A tryptophan on a helix is the landmark of this site. It belongs to the target, a flavin reductase from Micromonosporaceae (the sequence may be one domain of it), and the binder is an antibody Fv with a heavy chain and a light chain. Everything here, structures and binding effects alike, is computed; nothing has been measured.

Target, flavin reductase: MQSGHEPVRPKWNCRECGLEWPCEYARRELTADFVRFPTSFAIYMAHCYSQALHDSPSLEALPPDLWTRFMGWLPRS

Starting design, heavy chain then light chain: VH: QVQLVQSGAEVKKPGASVKVSCKVSGYSISDIGIHWVRQAPGKGLEWMGGFIKYLGSLIYAQKFQGRVTMTEDTSTDTAYMELSSLRSEDTAVYYCATFPLPDHIDIKEHPWGRGTLVTVSS VL: QSALTQPPSASGSPGQSVTISCTGTSSGIDDYDYFSWYQQHPGKAPKLMIYENNERPSGVPDRFSGSKSGNTASLTVSGLQAEDEADYYCSSFDARLAAFVFGTGTKVTVL

Co-folded model of the target and the binder:
Amino acid sequence: MQSGHEPVRPKWNCRECGLEWPCEYARRELTADFVRFPTSFAIYMAHCYSQALHDSPSLEALPPDLWTRFMGWLPRS
Amino acid sequence: QVQLVQSGAEVKKPGASVKVSCKVSGYSISDIGIHWVRQAPGKGLEWMGGFIKYLGSLIYAQKFQGRVTMTEDTSTDTAYMELSSLRSEDTAVYYCATFPLPDHIDIKEHPWGRGTLVTVSS
Amino acid sequence: QSALTQPPSASGSPGQSVTISCTGTSSGIDDYDYFSWYQQHPGKAPKLMIYENNERPSGVPDRFSGSKSGNTASLTVSGLQAEDEADYYCSSFDARLAAFVFGTGTKVTVL
């Protein structure tokens, strides 16, 4: 079903390509999976964002673009 | 049709805990995300948390993190909300509810329970 | 944290229209916010009137309509009737909080 471009916690890198998740391939698959469900898409990605915040070792170590990385690429209503 | 039947009113002392039940009929609770919302007398609605079934996740409002526990028993189709370390400010009507999500096309009415009054006497 | 802000009251005569605004102030919530509207009569549980900004559940009359522009949602009650006198709440999912939030509430009075 999935191409295997899933996140690996706690660093949230992509299992398949090693890049930051959501990688290019993950973004395409997620967009296709949620094409009819934009609210659910936003909730799903916000949930992932919240988990990534929790997995961070401290607030000072947070990447400054974490919100943009998880949420900033989503389709607009 | 889906109905949410809540347990009866409770009177508690400060520092105690309360556990409110919400029985789902007309659907299996495994298919319906139950959310909890409270309303203090004369005040607005306050979301406490809920299950998001398509994520398999439970989310608590930050205000209640550490004091609230929400659970479900699939054998009885019953959701529970337990709030600990009660204060007088926790006096409210507690509702269980289904929320309108775009992918919940099988639930037309999005019912709420009738509410459970919890009174915390100081 | 950001709230959904509503006017505290609104009023109209029977047959007129009333429009209630709901404005989000969260910097993390943009064009993909989807708003719901609830009606609550005294002593009763809230009832869903609008979801997905402008969709009506089965059994809600078409004189209730919703719209959204930016981070502001609107509920319009046209052909106002006595039974429309109630409290009205908007609701949305705040992605930055990972939480559902309710508006401050609007009491609608039918004169």
């Amino acid at each position: 079903m999935q191409s295997g471009h899933e996140p690996v916690r706690p660093k949230w890198n992509c299992r398949e390509c090693g890049l930051e998740w959501p990688c290019e391939y993950a973004r395409r698959e997620l967009t296709a999976d949620f094409v009819r469900f934009p609210t659910s898409f936003a909730i799903y990605m916000a949930h992932c964002y919240s988990q990534a915040l929790h997995d961070s070792p401290s607030l000072e170590a947070l990447p400054p673009d974490l919100w943009t990385r998880f949420m900033g690429w989503l389709p607009r209503s | 049709q889906v109905q949410l039947v809540q347990s009866g009113a409770e009177v508690k002392k400060p520092g105690a805990s309360v556990k409110v039940s919400c029985k789902v009929s007309g659907y299996s609770i495994s298919d319906i995300g139950i959310h909890w919302v409270r309303q203090a007398p004369g005040k607005g609605l306050e979301w406490m948390g809920g299950f998001i079934k398509y994520l398999g996740s439970l989310i608590y409002a930050q205000k209640f993190q550490g004091r609230v526990t929400m659970t479900e028993d699939t054998s009885t189709d019953t959701a529970y909300m337990e709030l600990s370390s009660l204060r007088s400010e926790d006096t409210a009507v507690y509702y269980c509810a289904t929320f309108p999500l775009p992918d919940h096309i099988d639930i037309k009415e999005h019912p709420w329970g009738r509410g459970t009054l919890v009174t915390v006497s100081s | 944290q950001s709230a959904l802000t509503q006017p505290p009251s609104a009023s109209g005569s029977p047959g007129q229209s009333v429009t209630i605004s709901c404005t989000g102030t969260s910097s993390g919530i943009d064009d993909y916010d989807y708003f719901s509207w609830y009606q609550q009569h005294p002593g009763k549980a809230p009832k869903l009137m609008i979801y997905e900004n402008n969709e009506r559940p089965s059994g809600v009359p078409d004189r209730f309509s919703g719209s959204k522009s930016g981070n502001t949602a609107s509920l319009t009650v046209s052909g106002l009737q006595a039974e429309d006198e109630a409290d009205y709440y908007c609701s949305s999912f705040d992605a930055r909080l990972a939480a559902f939030v309710f508006g401050t509430g609007t009491k609608v009075t039918v004169l």

Numbering runs sequentially along each chain, so it won't match the usual antibody schemes. The tryptophan is target W67, and in the starting model light-chain A95 and R96 rest against it. Light-chain F93 covers target I43 and A46, while heavy-chain Y54 and L55 sit over target S40, I43, Y44 and H47. Heavy-chain D103 reaches target F37 and S40. Each variant below is compared with the parent, meaning the best design so far.

Under the light-chain Y34S variant, interaction with the target is predicted to be unaffected, so the parent stays. Y34 sits in CDR-L1, where its ring lies against target P38, T39 and S77. The serine reaches only T39, but it adds a hydrogen bond there. That polar contact may offset the lost ring surface.

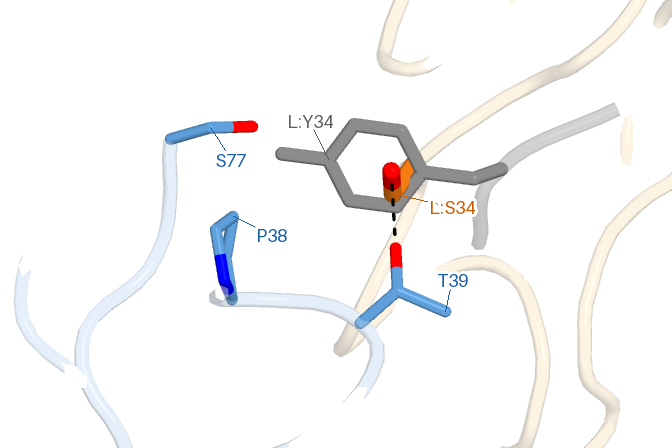
Light-chain Y34S, with the old side chain in gray, the new one in orange and target P38, T39 and S77 in blue. Only one of the repeated predictions is pictured each time, with dashes for its possible hydrogen bonds; only those that persist from model to model count as bonds in the text.

Predicted binding to the target after light-chain D30G plus Y32G: reduced, tentatively. The parent stays. Both positions are in CDR-L1. Y32 lies against target A42 and M71, whereas D30 has no lasting contact. The variant can't be placed reliably on the target. Glycine has no side chain to replace the tyrosine's contact surface, which may contribute, but the pair doesn't show which mutation matters more.

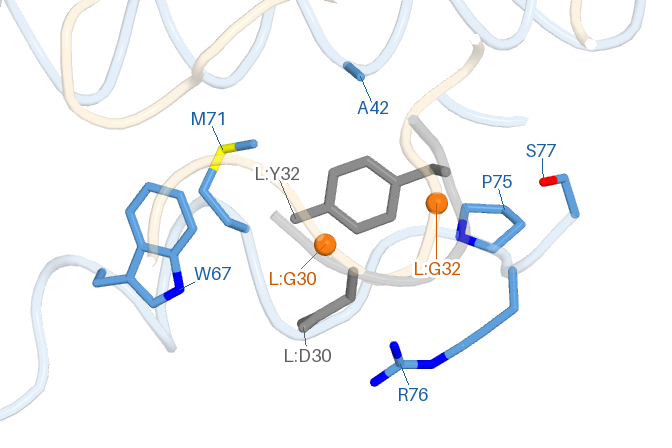
Light-chain Y32G and D30G, with target A42, W67, M71, P75, R76 and S77.

Here's the takeaway for heavy-chain Y54F plus light-chain G28D: predicted binding holds steady, and the parent is kept. In CDR-H2, Y54 rests on target S40 and I43; F54 keeps both and adds Y44. In CDR-L1, G28 only grazes target W67, and D28 loses even that. Phenylalanine retains the aromatic ring, which probably explains why the heavy-chain contacts survive.

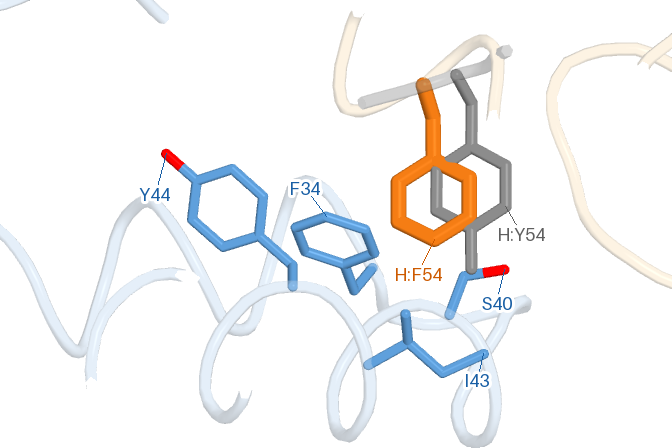
Heavy-chain Y54F, with target F34, S40, I43 and Y44.

Under the variant with heavy-chain L101S and light-chain D33R, interaction with the target is predicted to be favoured. It becomes the parent. L101, in CDR-H3, grazes target I43, and the serine has no lasting contact. D33, in CDR-L1, grazes target S77, while R33 lightly meets A42, L74 and P75. Arginine's longer side chain may help by reaching more of the target, though the two mutations aren't separated.

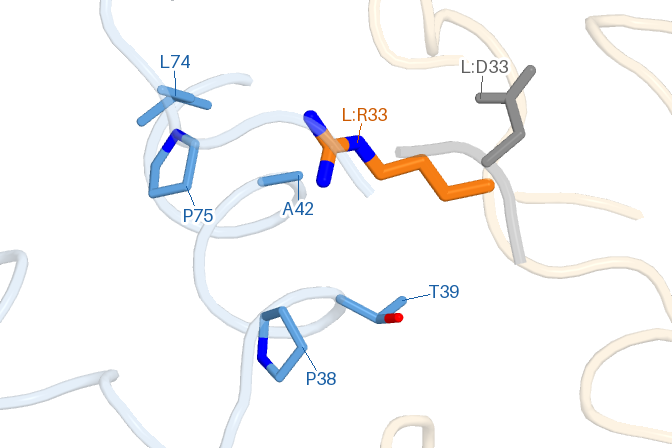
Light-chain D33R, with target P38, T39, A42, L74 and P75.

Predicted binding after heavy-chain P102Q plus I105D: unchanged, tentatively. The parent stays. Both residues are in CDR-H3. P102 sits against target S40, and Q102 touches S40 and F37 only lightly. I105 lies against target F37, and D105 still does. The contacts at F37 are largely kept, which fits the steady result.

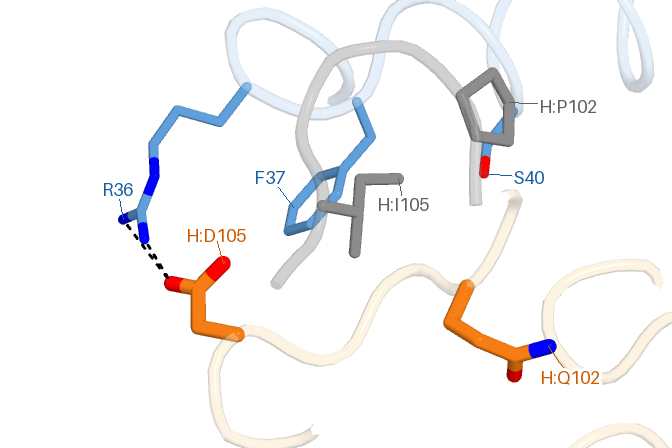
Heavy-chain P102Q and I105D, with target R36, F37 and S40 and the old binder laid onto the new pose.

Here's the takeaway for heavy-chain L55W plus P102Q: predicted binding holds steady, with no change of parent. In CDR-H2, L55 covers target Y44 and H47; W55 keeps Y44, gains I43 and gives up H47. Q102 moves from target S40 to I43. Nearby, heavy-chain Y54 leaves I43 for target F34 and F37, and its side chain hydrogen-bonds to the backbone of target D33. The contacts are redistributed, and gains may roughly balance losses.

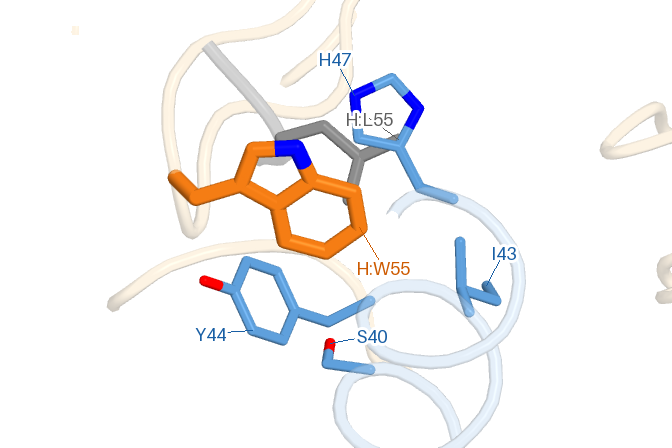
Heavy-chain L55W, with target S40, I43, Y44 and H47.

Under the light-chain D30M plus Y34V variant, interaction with the target is predicted to be disfavoured, and the parent stays. D30 lightly touches target R76 and S77, and Y34 rests on T39. Neither replacement makes a lasting contact. The binder also shifts, and light-chain A95 loses target W67. Valine can't restore a polar contact as serine did at position 34, but D30M may share the blame.

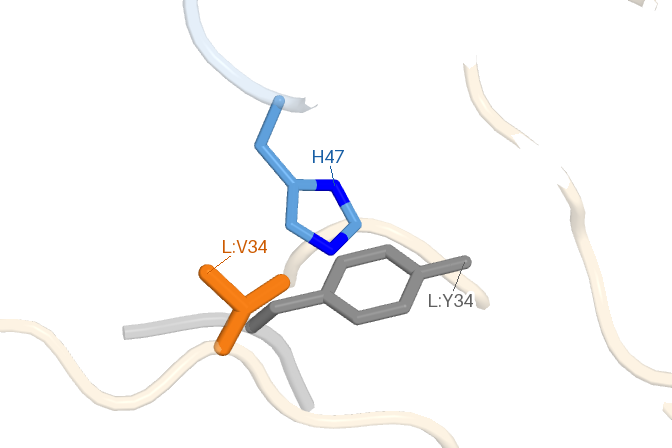
Light-chain Y34V, with target H47 and the old binder laid onto the new pose.

Predicted binding after heavy-chain D103Y: sharply reduced, though still tentatively. The parent is unchanged. D103 sits in CDR-H3 and has no lasting target contact in this parent, although it met F37 and S40 in the starting model. The tyrosine variant has no trustworthy placement. The parent's contacts don't explain so large a loss; the bulkier side chain may simply fit poorly.

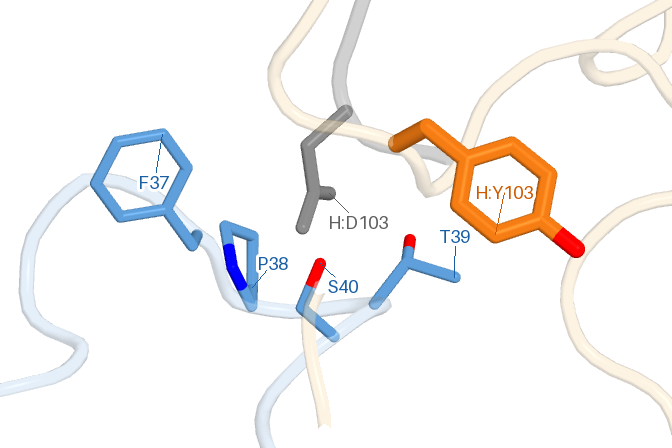
Heavy-chain D103Y, with target F37, P38, T39 and S40 and the variant laid onto the earlier design's pose.

Here's the takeaway for heavy-chain P102L plus light-chain F93V: predicted binding holds steady, so the parent remains. P102 lies against target S40; L102 moves to T39, and its backbone hydrogen-bonds to S40. In CDR-L3, F93 covers target I43 and A46, while V93 keeps I43 and swaps A46 for T39. The binder shifts: heavy-chain Y54 trades I43 for F34, F37 and a hydrogen bond to the backbone of target D33, heavy-chain L55 loses H47, and light-chain Y34 loses T39. Both new side chains are still greasy, which may preserve enough contact.

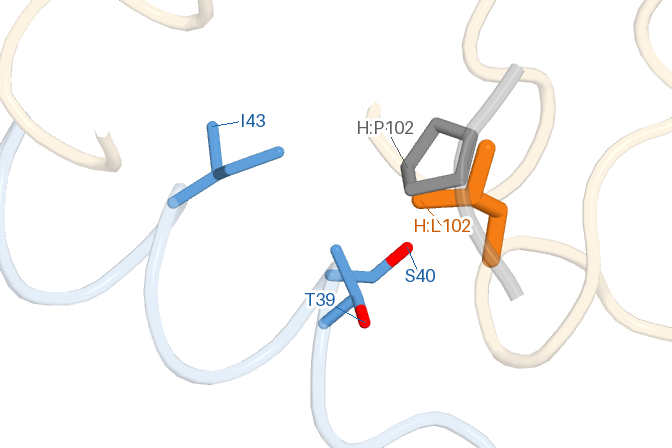
Heavy-chain P102L, with target T39, S40 and I43.

Under the light-chain Y34K plus F93L variant, interaction with the target is predicted to be strongly disfavoured. The parent stays. Y34 rests on target T39, and F93 on I43 and A46; after the change, neither position can be placed reliably. Lysine brings a positive charge that the tolerated serine lacks, a possible reason for the loss. F93L could also contribute.

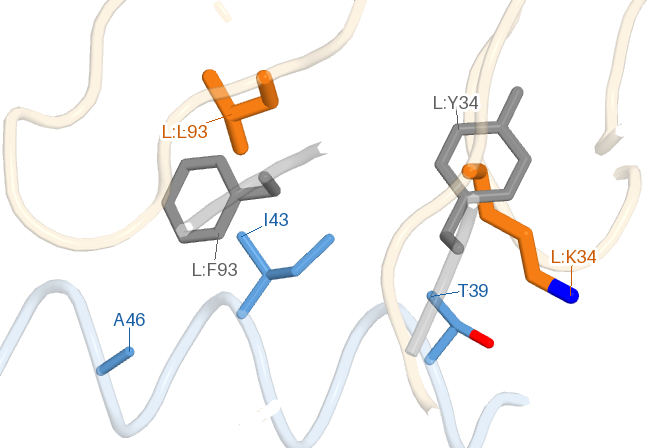
Light-chain Y34K and F93L, with target T39, I43 and A46.

Predicted binding after heavy-chain D103Y plus light-chain D30H: sharply reduced, again tentatively, and the parent holds. D103 has no lasting contact in the parent, while D30 grazes target R76 and S77. No dependable placement emerges. D103Y alone already gives a loss of this kind, so the variant says little about D30H itself.

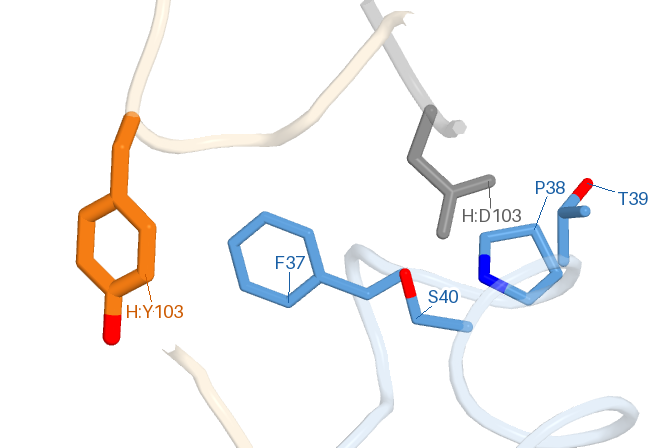
Heavy-chain D103Y, with target F37, P38, T39 and S40 and the variant laid onto the earlier design's pose.

Here's the takeaway for light-chain D30Y: predicted binding deteriorates badly, and the parent is kept. This time position 30 changes alone. D30 makes only light contact with target R76 and S77, yet the tyrosine variant can't be placed with any assurance. Losing a negative charge close to positively charged R76 is a plausible reason, though such slight contacts don't fully account for the size of the drop.

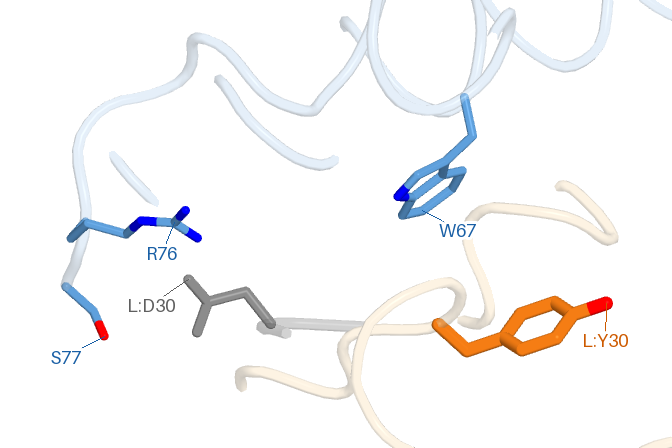
Light-chain D30Y, with target W67, R76 and S77 and the variant laid onto the earlier design's pose.

Under the light-chain A95V variant, interaction with the target is predicted to be favoured, and this design becomes the parent. A95 sits in CDR-L3 against target W67. V95 keeps W67 and adds A46. Around it, light-chain I29 now meets W67, light-chain A98 meets A46, and heavy-chain S57 meets H47. The larger greasy side chain probably covers more of the nonpolar surface.

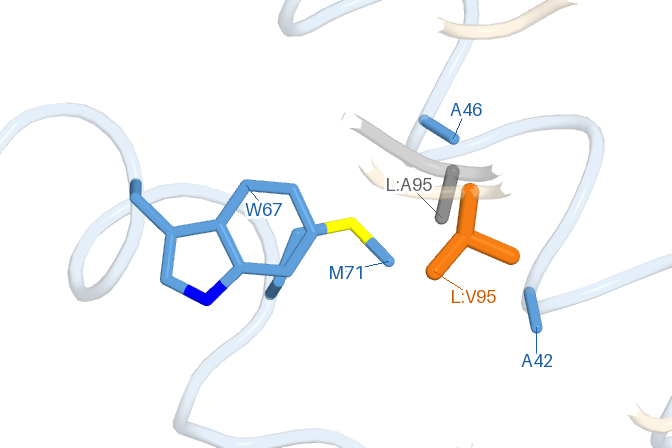
Light-chain A95V, with target A42, A46, W67 and M71.

Predicted binding after heavy-chain E109D plus light-chain D31G: reduced, tentatively. The parent stays. E109, in CDR-H3, has no lasting target contact before or after. D31, in CDR-L1, lightly touches target W67, and G31 loses that. Removing the side chain may cost something, but the contacts explain little and the mutations aren't separated.

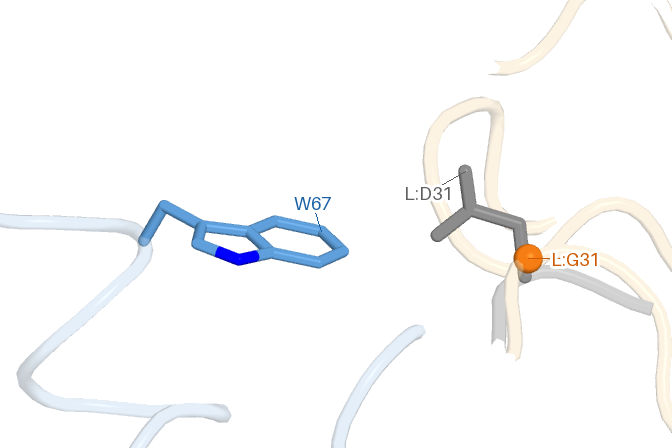
Light-chain D31G, with target W67.

Here's the takeaway for light-chain V95L plus A98L: predicted binding improves, and the variant becomes the parent. Both positions are in CDR-L3. V95 covers target A46 and W67; L95 gives up W67 but covers A42, I43 and A46. A98 touches A46, and L98 adds H47. Heavy-chain S57 and I59 lose their contacts with H47. Larger greasy side chains over the helix may outweigh those losses, though the credit can't be divided.

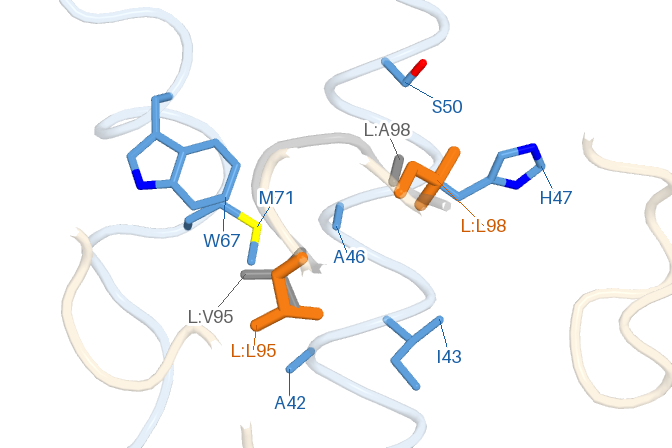
Light-chain V95L and A98L, with target A42, I43, A46, H47, S50, W67 and M71.

That last variant is the overall best, predicted to bind far better than the starting design. It carries heavy-chain L101S and light-chain D33R, A95L and A98L.

Final design, heavy chain then light chain: VH: QVQLVQSGAEVKKPGASVKVSCKVSGYSISDIGIHWVRQAPGKGLEWMGGFIKYLGSLIYAQKFQGRVTMTEDTSTDTAYMELSSLRSEDTAVYYCATFPSPDHIDIKEHPWGRGTLVTVSS VL: QSALTQPPSASGSPGQSVTISCTGTSSGIDDYRYFSWYQQHPGKAPKLMIYENNERPSGVPDRFSGSKSGNTASLTVSGLQAEDEADYYCSSFDLRLLAFVFGTGTKVTVL

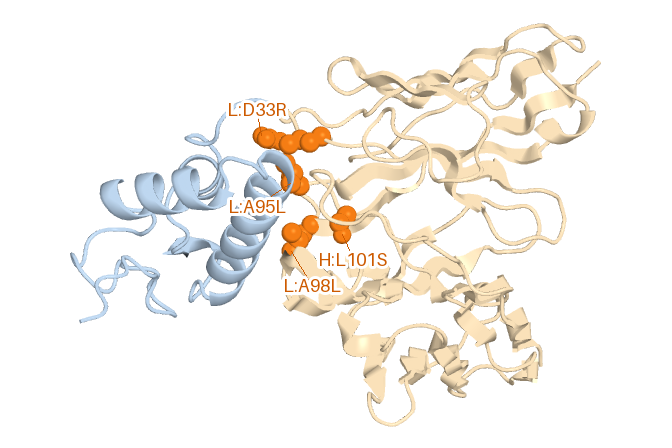
The whole final complex, with the target in pale blue, the binder in pale orange and the side chains that differ from the start as orange spheres.

The final model is only moderately confident, but its predictions favor greasy light-chain side chains over target A42, I43, A46 and H47. At position 95, growth from alanine to valine helps on its own; leucine there is supported only together with A98L. Light-chain F93 also covers I43: valine is tolerated alongside P102L, while leucine appears only in a failing pair. R96 holds target W67.

In CDR-L1, the predictions favor keeping D30, since every replacement tried there accompanies a loss and tyrosine fails alone. Arginine suits position 33, where the final model has its side chain hydrogen-bonding to the backbone of target P75, though its benefit isn't isolated from L101S. Position 34 accepts tyrosine or serine; valine and lysine are doubtful. Y32 and D31 are safer kept, with the same caution about paired mutations.

On the heavy chain, D103 is the residue to protect. In the final model it hydrogen-bonds to target T39 and S40, and tyrosine there is the clearest thing to avoid. An aromatic at 54 and a large nonpolar side chain at 55 suit target I43 and Y44. Positions 102 and 105 look more forgiving, at least in the pairs tried.